# An antibody interface on a Cronobacter DUF1311 protein

The antibody Fv covered a largely helical surface of the target, a DUF1311 domain-containing protein from Cronobacter. This surface combined acidic and polar side chains with a hydrophobic patch. All judgements of binding rested on scoring predicted structures, so neither structures nor outcomes were measured.

Target sequence: MGTLNDRSQRALKNAFEAKLSEINAFDFTRWWRGTQAQKDQMISTLKKNQAAWLSYRDDYCGLVTTADQGTHAFSENMLSCILNMNSEREKALLAIQPAPAE

Starting design: VH: QVQLKESGPGLVAPSQSLSITCTVSGFSLSDAYIHWVRQPPGKGLEWLGVILQLGVAFYNSALMSRVSISKDNSKSQVFLKMKSLQTDDTAMYYCARLADEYDYDDEEKSYWGQGTSVTVSS VL: QAVVTQESALTTSPGETVTLTCRSSTGAVAEVSYVNWVQEKPDHLFTGLIGGFNTRFPGVPARFSGSLIGDKAALTITGAQTEDEAIYFCALQYFYLWVFGGGTKLTVL

Folding the sequences together gives this model.
Amino acid sequence: MGTLNDRSQRALKNAFEAKLSEINAFDFTRWWRGTQAQKDQMISTLKKNQAAWLSYRDDYCGLVTTADQGTHAFSENMLSCILNMNSEREKALLAIQPAPAE
Amino acid sequence: QVQLKESGPGLVAPSQSLSITCTVSGFSLSDAYIHWVRQPPGKGLEWLGVILQLGVAFYNSALMSRVSISKDNSKSQVFLKMKSLQTDDTAMYYCARLADEYDYDDEEKSYWGQGTSVTVSS
Amino acid sequence: QAVVTQESALTTSPGETVTLTCRSSTGAVAEVSYVNWVQEKPDHLFTGLIGGFNTRFPGVPARFSGSLIGDKAALTITGAQTEDEAIYFCALQYFYLWVFGGGTKLTVL
């Protein structure tokens, strides 16, 4: 639990911080009528979105493991849920890009 | 200023139920996990359970048939309910916001309530 | 369900280094859980010291350090002070679940 979970949590945090850095380094004048305020709002929204997602993950994995509480299966099912959720969130973070798609 | 304060009945008869309210201030319950811990007289700490930000709760497996944790975010209150009390349930009961390594805020620390004394006596 | 074992009592002197240990009945501590350390002073004043294994929380004096020694977790106080006289609990943490040890009463004479 500790080693796998620790690596997964650190990977997610690193992915989040890397995305913040990517957006912060982006030249916002490349957006249609881009402004610094718009870029600041994207950063602020990403931070709020990540915090809300972390709450969602924790409660969701709690629901997934509710029937397993007090049993042998709890630890493995909780770990699997968290690792899977973190991996999918890292992919979702990659999809957030400041550069125009075209 | 982060604060937690427990309020409970003080004295409970055996076989009765316990209700304790933790009132918090200085933060939103939708942003925090709240733990319940008790300490019998002259003994160590016993973790009872935790309620997560959106309301899912986990319990000490030895006690989960008797313990229920809930909250009301709008009132800034967390509730501990415990049934079928016996004399060995006599303890100080605490609510706490416990920091851990997973926090994205490196300045996060733990906050404990002052505790409320519960005596189970016939 | 893990049983967490700590020394019941230890005595040290100001300026000395003392190490408190924390052992799990289920095996090596680091393979099964994170370890947290909590200090209790009179009257029921609880302070979180260490999270994870060795992460000192804000405001905790540098003389407190967490480590792993073999299969156990350890809290080391380097240069103990009279104000460090307290009860010290370790707690095993598996995600959101905690299991406390019995606590070590540290006396500083």
């Amino acid at each position: 639990m500790g080693t796998l979970n620790d690596r997964s949590q650190r990977a997610l945090k690193n992915a989040f911080e890397a995305k913040l850095s990517e957006i912060n380094a982006f030249d916002f004048t490349r957006w249609w009528r881009g402004t610094q305020a718009q870029k600041d709002q994207m950063i602020s929204t990403l931070k709020k979105n990540q915090a809300a997602w972390l709450s969602y993950r924790d409660d969701y994995c709690g629901l997934v493991t509710t029937a397993d509480q007090g049993t042998h299966a709890f630890s493995e099912n909780m770990l699997s849920c968290i690792l899977n959720m973190n991996s999918e969130r890292e992919k979702a973070l990659l999809a957030i890009q400041p550069a125009p798609a075209e | 200023q982060v604060q937690l304060k427990e309020s409970g009945p003080g004295l409970v008869a055996p076989s009765q139920s316990l209700s304790i309210t933790c009132t918090v201030s200085g933060f939103s319950l939708s942003d925090a996990y709240i733990h319940w811990v008790r300490q019998p007289p002259g003994k160590g700490l016993e973790w009872l359970g935790v309620i997560l930000q959106l309301g899912v709760a986990f319990y000490n497996s030895a006690l989960m048939s008797r313990v229920s944790i809930s909250k009301d975010n709008s009132k800034s209150q967390v509730f501990l309910k415990m049934k079928s009390l016996q004399t060995d349930d006599t303890a100080m009961y605490y609510c706490a916001r416990l920091a851990d390594e997973y926090d994205y805020d490196d300045e996060e620390k733990s906050y404990w309530g002052q505790g409320t004394s519960v005596t189970v006596s016939s | 369900q893990a049983v967490v074992t700590q020394e019941s009592a230890l005595t040290t002197s100001p300026g000395e280094t003392v190490t408190l240990t924390c052992r799990s009945s289920t095996g090596a501590v680091a393979e099964v859980s994170y370890v947290n350390w909590v200090q209790e002073k009179p009257d029921h004043l609880f302070t979180g010291l260490i999270g994870g294994f060795n992460t000192r929380f804000p405001g905790v004096p540098a003389r407190f350090s967490g480590s792993l020694i073999g299969d156990k977790a350890a809290l080391t106080i380097t240069g103990a002070q009279t104000e460090d006289e307290a009860i010290y609990f370790c707690a095993l943490q598996y995600f959101y679940l905690w299991v406390f040890g019995g606590g070590t009463k540290l006396t500083v004479l």

Numbering ran sequentially along each chain. Binder residues are marked HC (heavy chain) or LC (light chain), and unmarked residues belong to the target. Each trial mutated the incumbent, the best design up to that point.

## The heavy-chain loops and LC CDR3

Trial 1 changed HC alanine 57 to methionine and HC tyrosine 104 to glutamate. The alanine's backbone had hydrogen-bonded to Gln69, while the tyrosine had contacted Lys13, Phe16, Leu54 and Gln50. The predicted change was neutral, and the incumbent stayed. The methionine only grazed Gln69 and the glutamate kept only Leu54, losses that left the unchanged outcome unexplained.

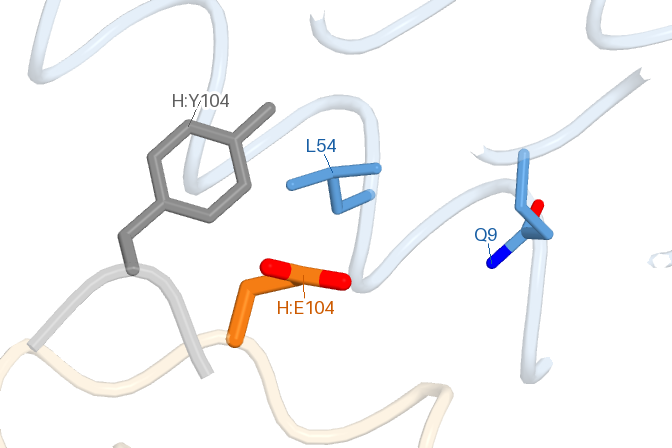
HC tyrosine 104 to glutamate near Gln9 and Leu54, with the old binder overlaid on the new pose (old side chain gray, new orange, target blue). Each close-up shows one of several predicted models, with close polar atoms joined by dashes; some don't hold up in repeat predictions, and the text doesn't count them.

Trial 2 changed HC valine 56 to threonine, HC phenylalanine 58 to leucine and LC tyrosine 96 to phenylalanine. The valine had touched Asp59, Gly62 and Leu63, and the phenylalanine Gly62, Gln69, Phe74 and Met78. The tyrosine had packed against Asp58 and Met78, hydrogen-bonding to the former. Following these mutations, the modelled complex was more stable and became the incumbent. The threonine added hydrogen bonds to Asp59, perhaps outweighing the bond lost at LC Phe96 and the smaller reach of HC Leu58.

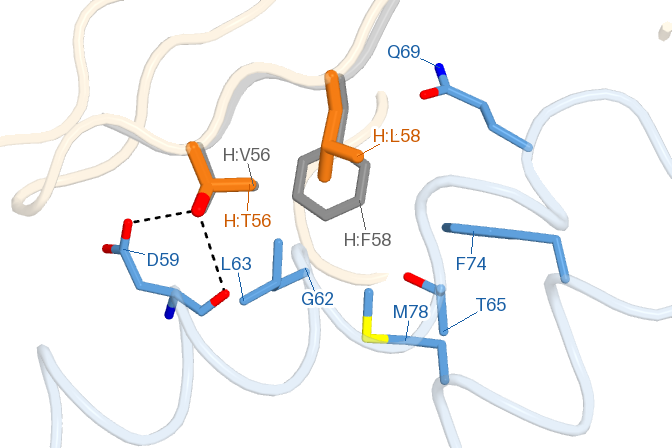
HC valine 56 to threonine and phenylalanine 58 to leucine, near Asp59, Gly62, Gln69 and Phe74.

Trial 3 changed HC glutamine 53 to threonine, LC tyrosine 94 to valine and LC phenylalanine 95 to histidine. The glutamine had bonded to Ser55 and Asp59, the tyrosine had touched Met1, Phe74 and Ser75, and the phenylalanine Asn5, Met78, Leu79 and Ile82. Relative to the incumbent, the predicted interaction was much weaker. The threonine still reached both partners, but the valine merely brushed Ser75 and the histidine kept only Met78 and Leu79, suggesting poorer coverage of the hydrophobic patch.

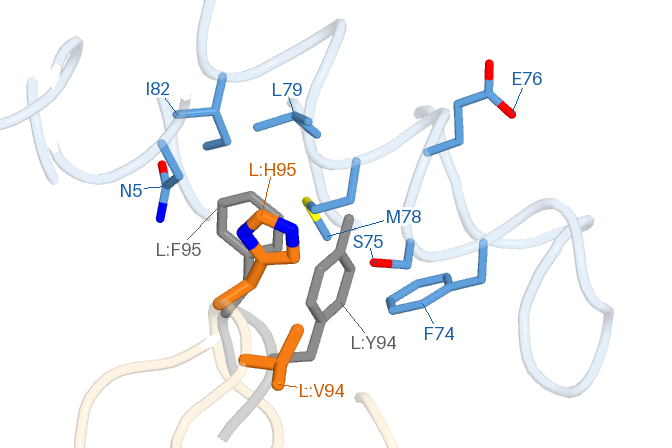
LC phenylalanine 95 to histidine and tyrosine 94 to valine, near Ser75, Met78, Leu79 and Ile82.

Trial 4 revisited two of those contacts, changing HC glutamine 53 to asparagine and LC phenylalanine 95 to arginine. This variant was expected to bind less strongly. The asparagine retained Ser55, while the arginine bonded to the Ser75 backbone but lost Asn5 and Ile82. A charged group probably suited the greasy surface poorly.

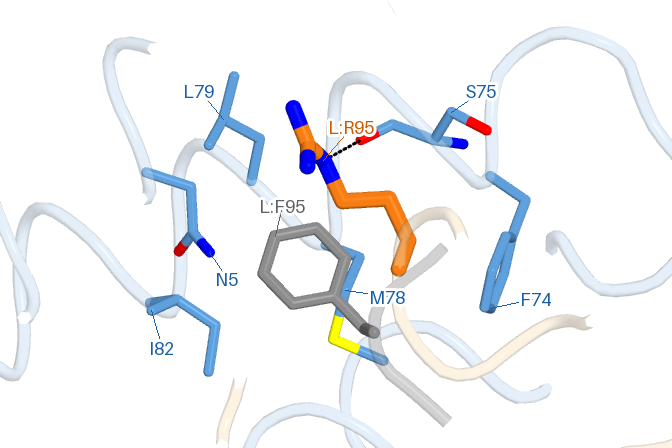
LC phenylalanine 95 to arginine, near Ser75, Met78, Leu79 and Ile82.

Trial 5 changed HC leucine 52 to asparagine and LC tyrosine 94 to methionine, replacing residues that had lain against Asp58 and Asp59, and against Met1, Phe74 and Ser75, respectively. With both, the modelled complex seemed far more loosely bound. No reliable pose emerged, so contacts offered no explanation.

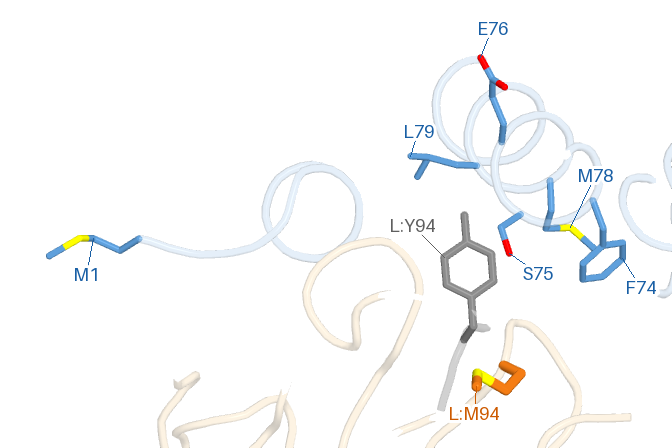
LC tyrosine 94 to methionine, with Phe74, Ser75 and Met78.

## HC CDR2 and the acidic helix

Trial 6 changed HC leucine 52 to tyrosine, glutamine 53 to asparagine and threonine 56 to arginine, all former partners of Asp59. The prediction was a large setback. The arginine formed a salt bridge with Asp59 and the asparagine bonded to Ser55, but the tyrosine scarcely met either aspartate. HC Leu54 and HC Gly55 lost their backbone bonds to Asp59, suggesting that the added bulk had unseated the loop.

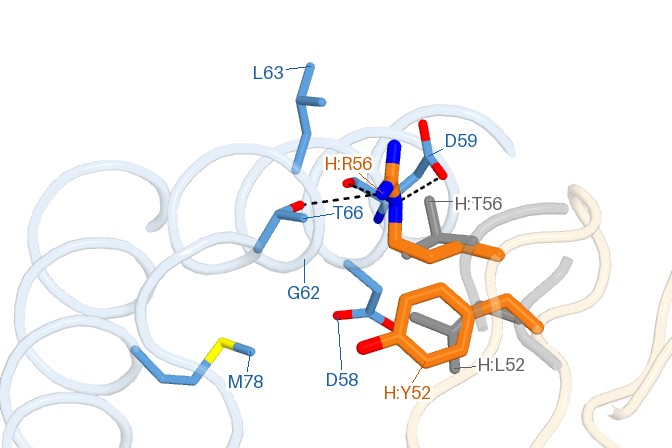
HC threonine 56 to arginine and leucine 52 to tyrosine, near Asp58, Asp59 and Thr66.

Trial 7 changed HC leucine 52 to phenylalanine and glutamine 53 to valine. The leucine had rested on both aspartates, and the glutamine had bonded to Ser55 and Asp59. The resulting complex was computed to be more stable, and both mutations were retained. The ring covered the same aspartates, the valine packed against Ser55, and neighbouring residues gained contact with Leu63 and Phe74. Closer nonpolar packing may have compensated for the lost hydrogen bonds.

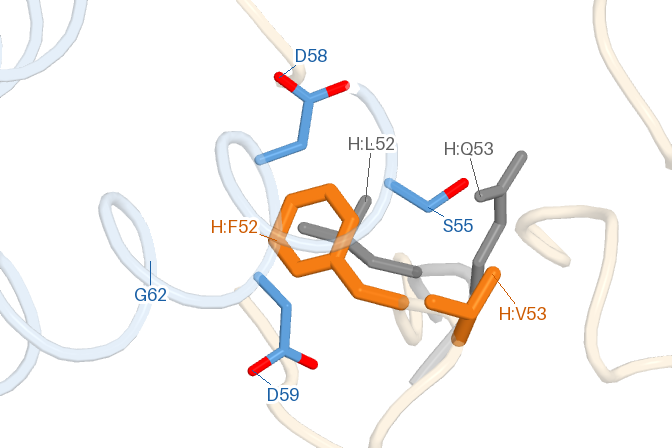
HC leucine 52 to phenylalanine and glutamine 53 to valine, near Ser55, Asp58 and Asp59.

Trial 8 changed HC phenylalanine 52 to leucine, HC tyrosine 104 to tryptophan and LC phenylalanine 53 to threonine. These had touched, respectively, the two aspartates, the pocket around Phe16 and Gln50, and Met1. The predicted interaction was weaker than the incumbent's. The tryptophan reached Leu12 but lost the Gln50 hydrogen bond, the leucine left Asp58, and the threonine made no lasting contact. Any of these losses could have contributed.

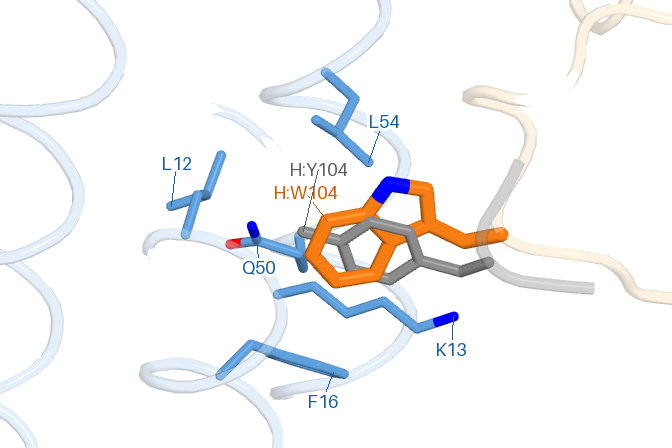
HC tyrosine 104 to tryptophan, near Leu12, Lys13, Phe16, Gln50 and Leu54.

Trial 9 changed HC valine 53 to proline, leucine 54 to methionine and leucine 58 to arginine. The valine had touched Ser55, the first leucine Asp59, and the second Gly62, Gln69 and Phe74. The variant was expected to bind far less strongly. The arginine bonded to Gly62 and Thr66, abandoning Gln69 and Phe74. Two backbone bonds to Asp59 also disappeared, possibly because proline distorted the loop.

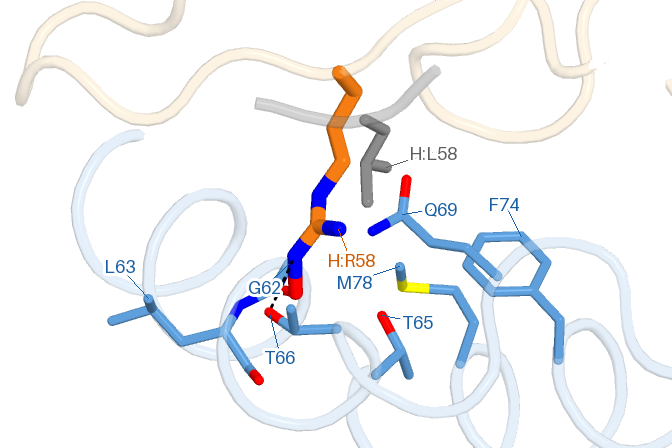
HC leucine 58 to arginine, near Gly62, Thr66, Gln69 and Phe74.

## The rim and the central contacts

Trial 10 changed LC valine 29 to glutamate and tyrosine 34 to asparagine. Only the tyrosine had held a steady contact, with Met1. The modelled complex seemed more loosely bound. Neither replacement engaged the target, and mixed changes elsewhere gave no clear reason.

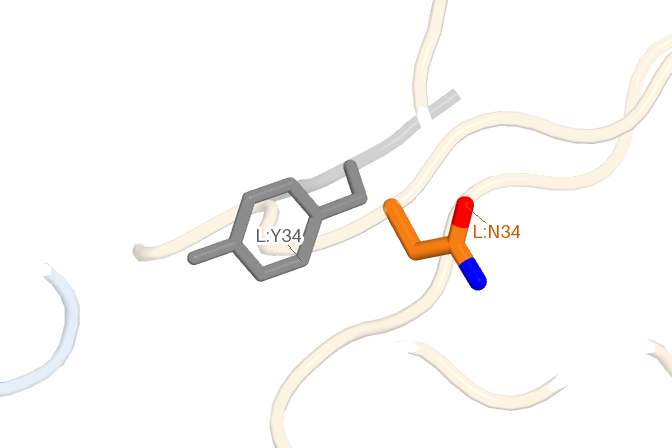
LC tyrosine 34 to asparagine, with the old binder overlaid on the new pose and no target residue close enough to draw.

Trial 11 changed HC phenylalanine 52 to leucine, HC leucine 58 to phenylalanine and LC leucine 97 to isoleucine. The first had covered the aspartates, and both leucines had touched Phe74. The computed outcome was a large setback. All three kept their partners and HC Phe58 added Met78, but HC Tyr59 lost its backbone bond to Gln69. The larger ring may have displaced its neighbours.

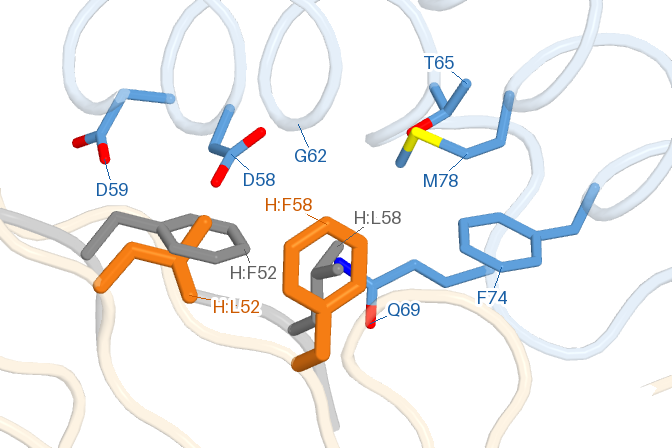
HC leucine 58 to phenylalanine and phenylalanine 52 to leucine, near Asp58, Asp59, Gln69 and Phe74.

Trial 12 changed HC tyrosine 33 to proline, HC phenylalanine 52 to lysine and LC tyrosine 94 to leucine. Both HC rings had packed against Asp58, the tyrosine also hydrogen-bonding to it, while LC Tyr94 had touched Ser75. Following these mutations, the predicted complex was much less stable. The leucine added Phe74, but the proline lost contact and the lysine touched only Asp59, without a salt bridge. Uncovering Asp58 was a plausible cause.

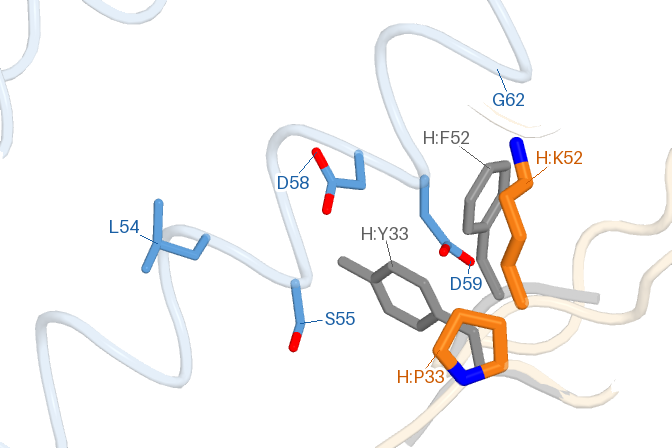
HC phenylalanine 52 to lysine and tyrosine 33 to proline, near Ser55, Asp58 and Asp59.

Trial 13 changed HC leucine 58 to phenylalanine and glutamate 101 to glutamine. The leucine had touched Gly62, Gln69 and Phe74, and the glutamate had formed a salt bridge with Arg10. The predicted interaction was far weaker than the incumbent's. The ring added Thr65, while the salt bridge vanished. Together with trials 2 and 11, this suggested that leucine fitted better, although no trial isolated it.

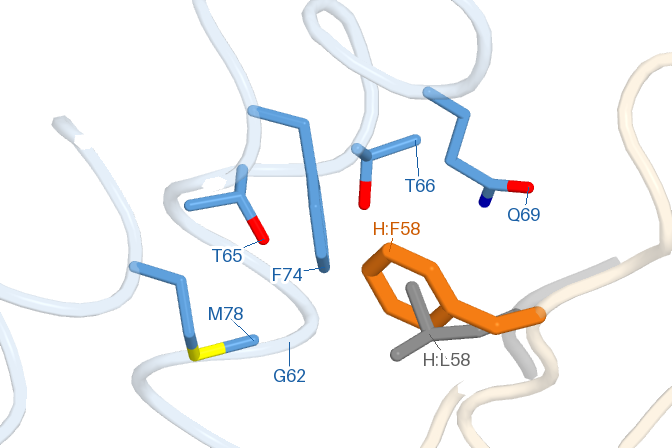
HC leucine 58 to phenylalanine, near Gly62, Thr65, Gln69 and Phe74.

## Around Ser55 and the hydrophobic patch

Trial 14 changed HC tyrosine 33 to aspartate and leucine 54 to arginine. The tyrosine had bonded to Asp58, and the leucine's backbone to Asp59. This variant was expected to bind much less strongly. The new aspartate sat close to Asp58, probably repelling it, while the arginine packed against Tyr56 and Asp59 without the backbone bond.

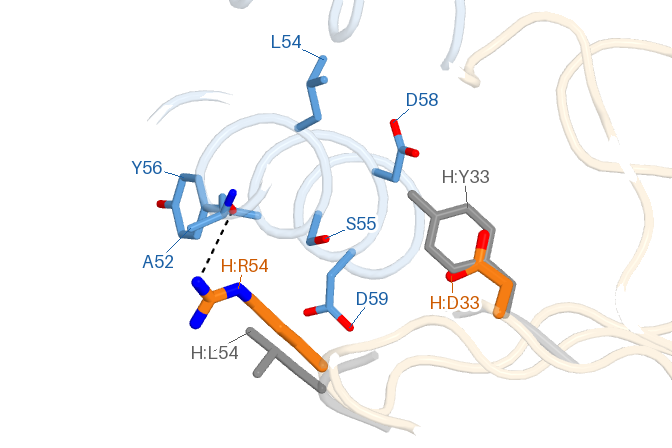
HC leucine 54 to arginine and tyrosine 33 to aspartate, near Tyr56, Asp58 and Asp59.

Trial 15 changed HC aspartate 100 to arginine and LC glutamate 31 to aspartate, neither of which had steadily touched the target. With these mutations, the modelled complex seemed more tightly bound and became the incumbent. The arginine hydrogen-bonded to Ser55, while the aspartate only skimmed Thr3. A positive charge near the acidic helix plausibly helped, despite the loss of the Arg10 salt bridge.

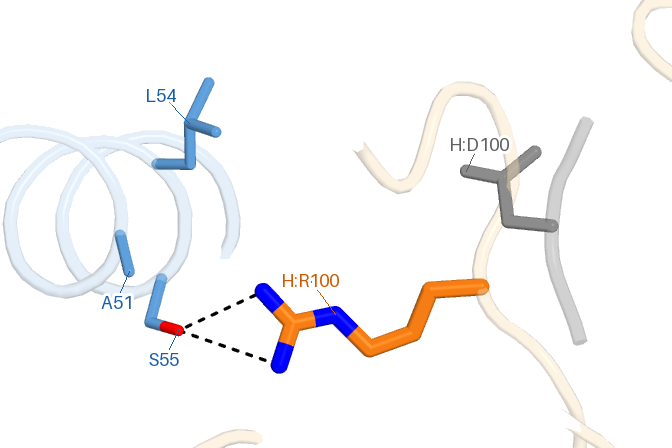
HC aspartate 100 to arginine, near Ala51, Leu54 and Ser55.

Trial 16 changed HC leucine 54 to isoleucine, LC serine 33 to isoleucine and LC phenylalanine 95 to threonine. The leucine had contacted Asp59, the serine had brushed Asn5, and the phenylalanine had spanned Asn5, Ser75, Met78, Leu79 and Ile82. The prediction was a large setback. The isoleucines packed against Asp59 and Asn5, but the threonine retained only Met78 and was probably too small and polar for the patch.

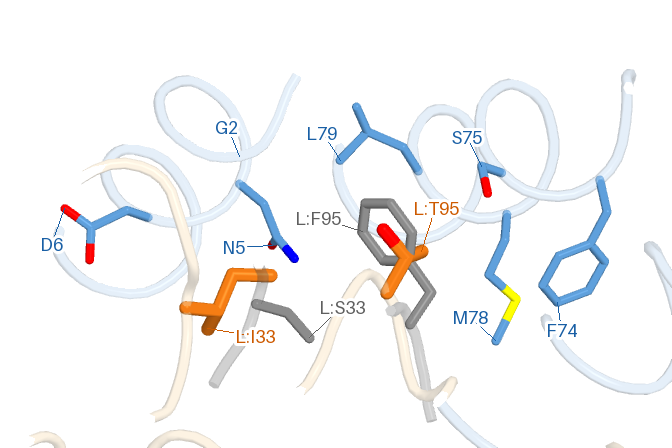
LC phenylalanine 95 to threonine and serine 33 to isoleucine, near Asn5, Met78 and Leu79.

Trial 17 changed HC tyrosine 33 to phenylalanine and leucine 58 to valine. The tyrosine had touched Ser55 and hydrogen-bonded to Asp58, while the leucine had lain against Gln69 and Phe74. The resulting complex was computed to be much less stable. The valine kept both partners, but the phenylalanine lost Ser55 and the hydrogen bond, pointing tentatively to the missing hydroxyl.

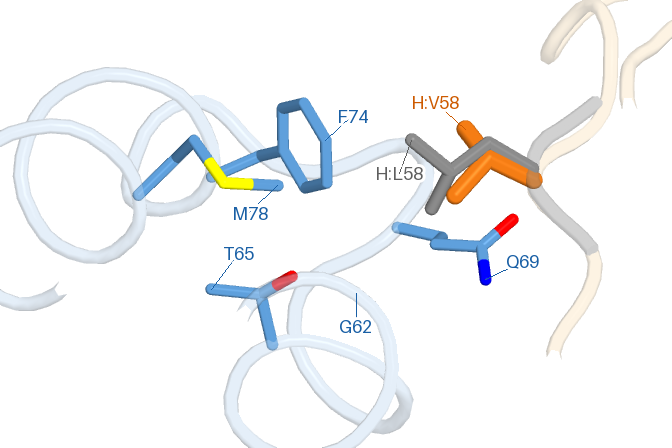
HC leucine 58 to valine, near Gln69 and Phe74.

## The interface as a whole

The best design came from trial 15 and also carried the mutations of trials 2 and 7. Its interface was confidently modelled, and its predicted binding far exceeded that of the starting design.

Final design: VH: QVQLKESGPGLVAPSQSLSITCTVSGFSLSDAYIHWVRQPPGKGLEWLGVIFVLGTALYNSALMSRVSISKDNSKSQVFLKMKSLQTDDTAMYYCARLAREYDYDDEEKSYWGQGTSVTVSS VL: QAVVTQESALTTSPGETVTLTCRSSTGAVADVSYVNWVQEKPDHLFTGLIGGFNTRFPGVPARFSGSLIGDKAALTITGAQTEDEAIYFCALQYFFLWVFGGGTKLTVL

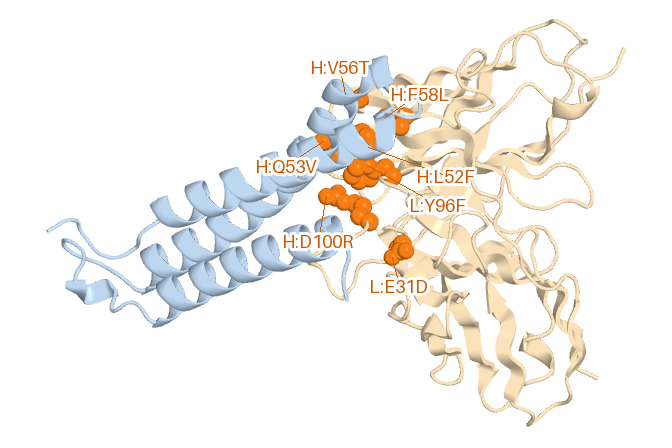
The final complex, with the target pale blue, the binder pale orange and side chains differing from the start as orange spheres.

Although mutations were always tested in groups, the predictions favored a consistent chemistry. Around Asp58 and Asp59, they favored hydrogen-bond donors and snug packing: HC Tyr33, Phe52, Val53 and Thr56, with the HC CDR2 backbone bonded to Asp59 and HC Arg100 reaching Ser55. On the hydrophobic patch, they favored LC Phe95 over Met78, Leu79 and Ile82, supported by LC Phe96, with mid-sized leucines at HC 58 and LC 97 against Phe74. HC Tyr104 made many contacts but appeared more tolerant of change.

The predictions disfavored polar or charged replacements for LC Phe95, loss of the HC Tyr33 hydroxyl, an acid facing Asp58, and bulky or charged CDR2 substitutions that disturbed the backbone bonds to Asp59 or Gln69.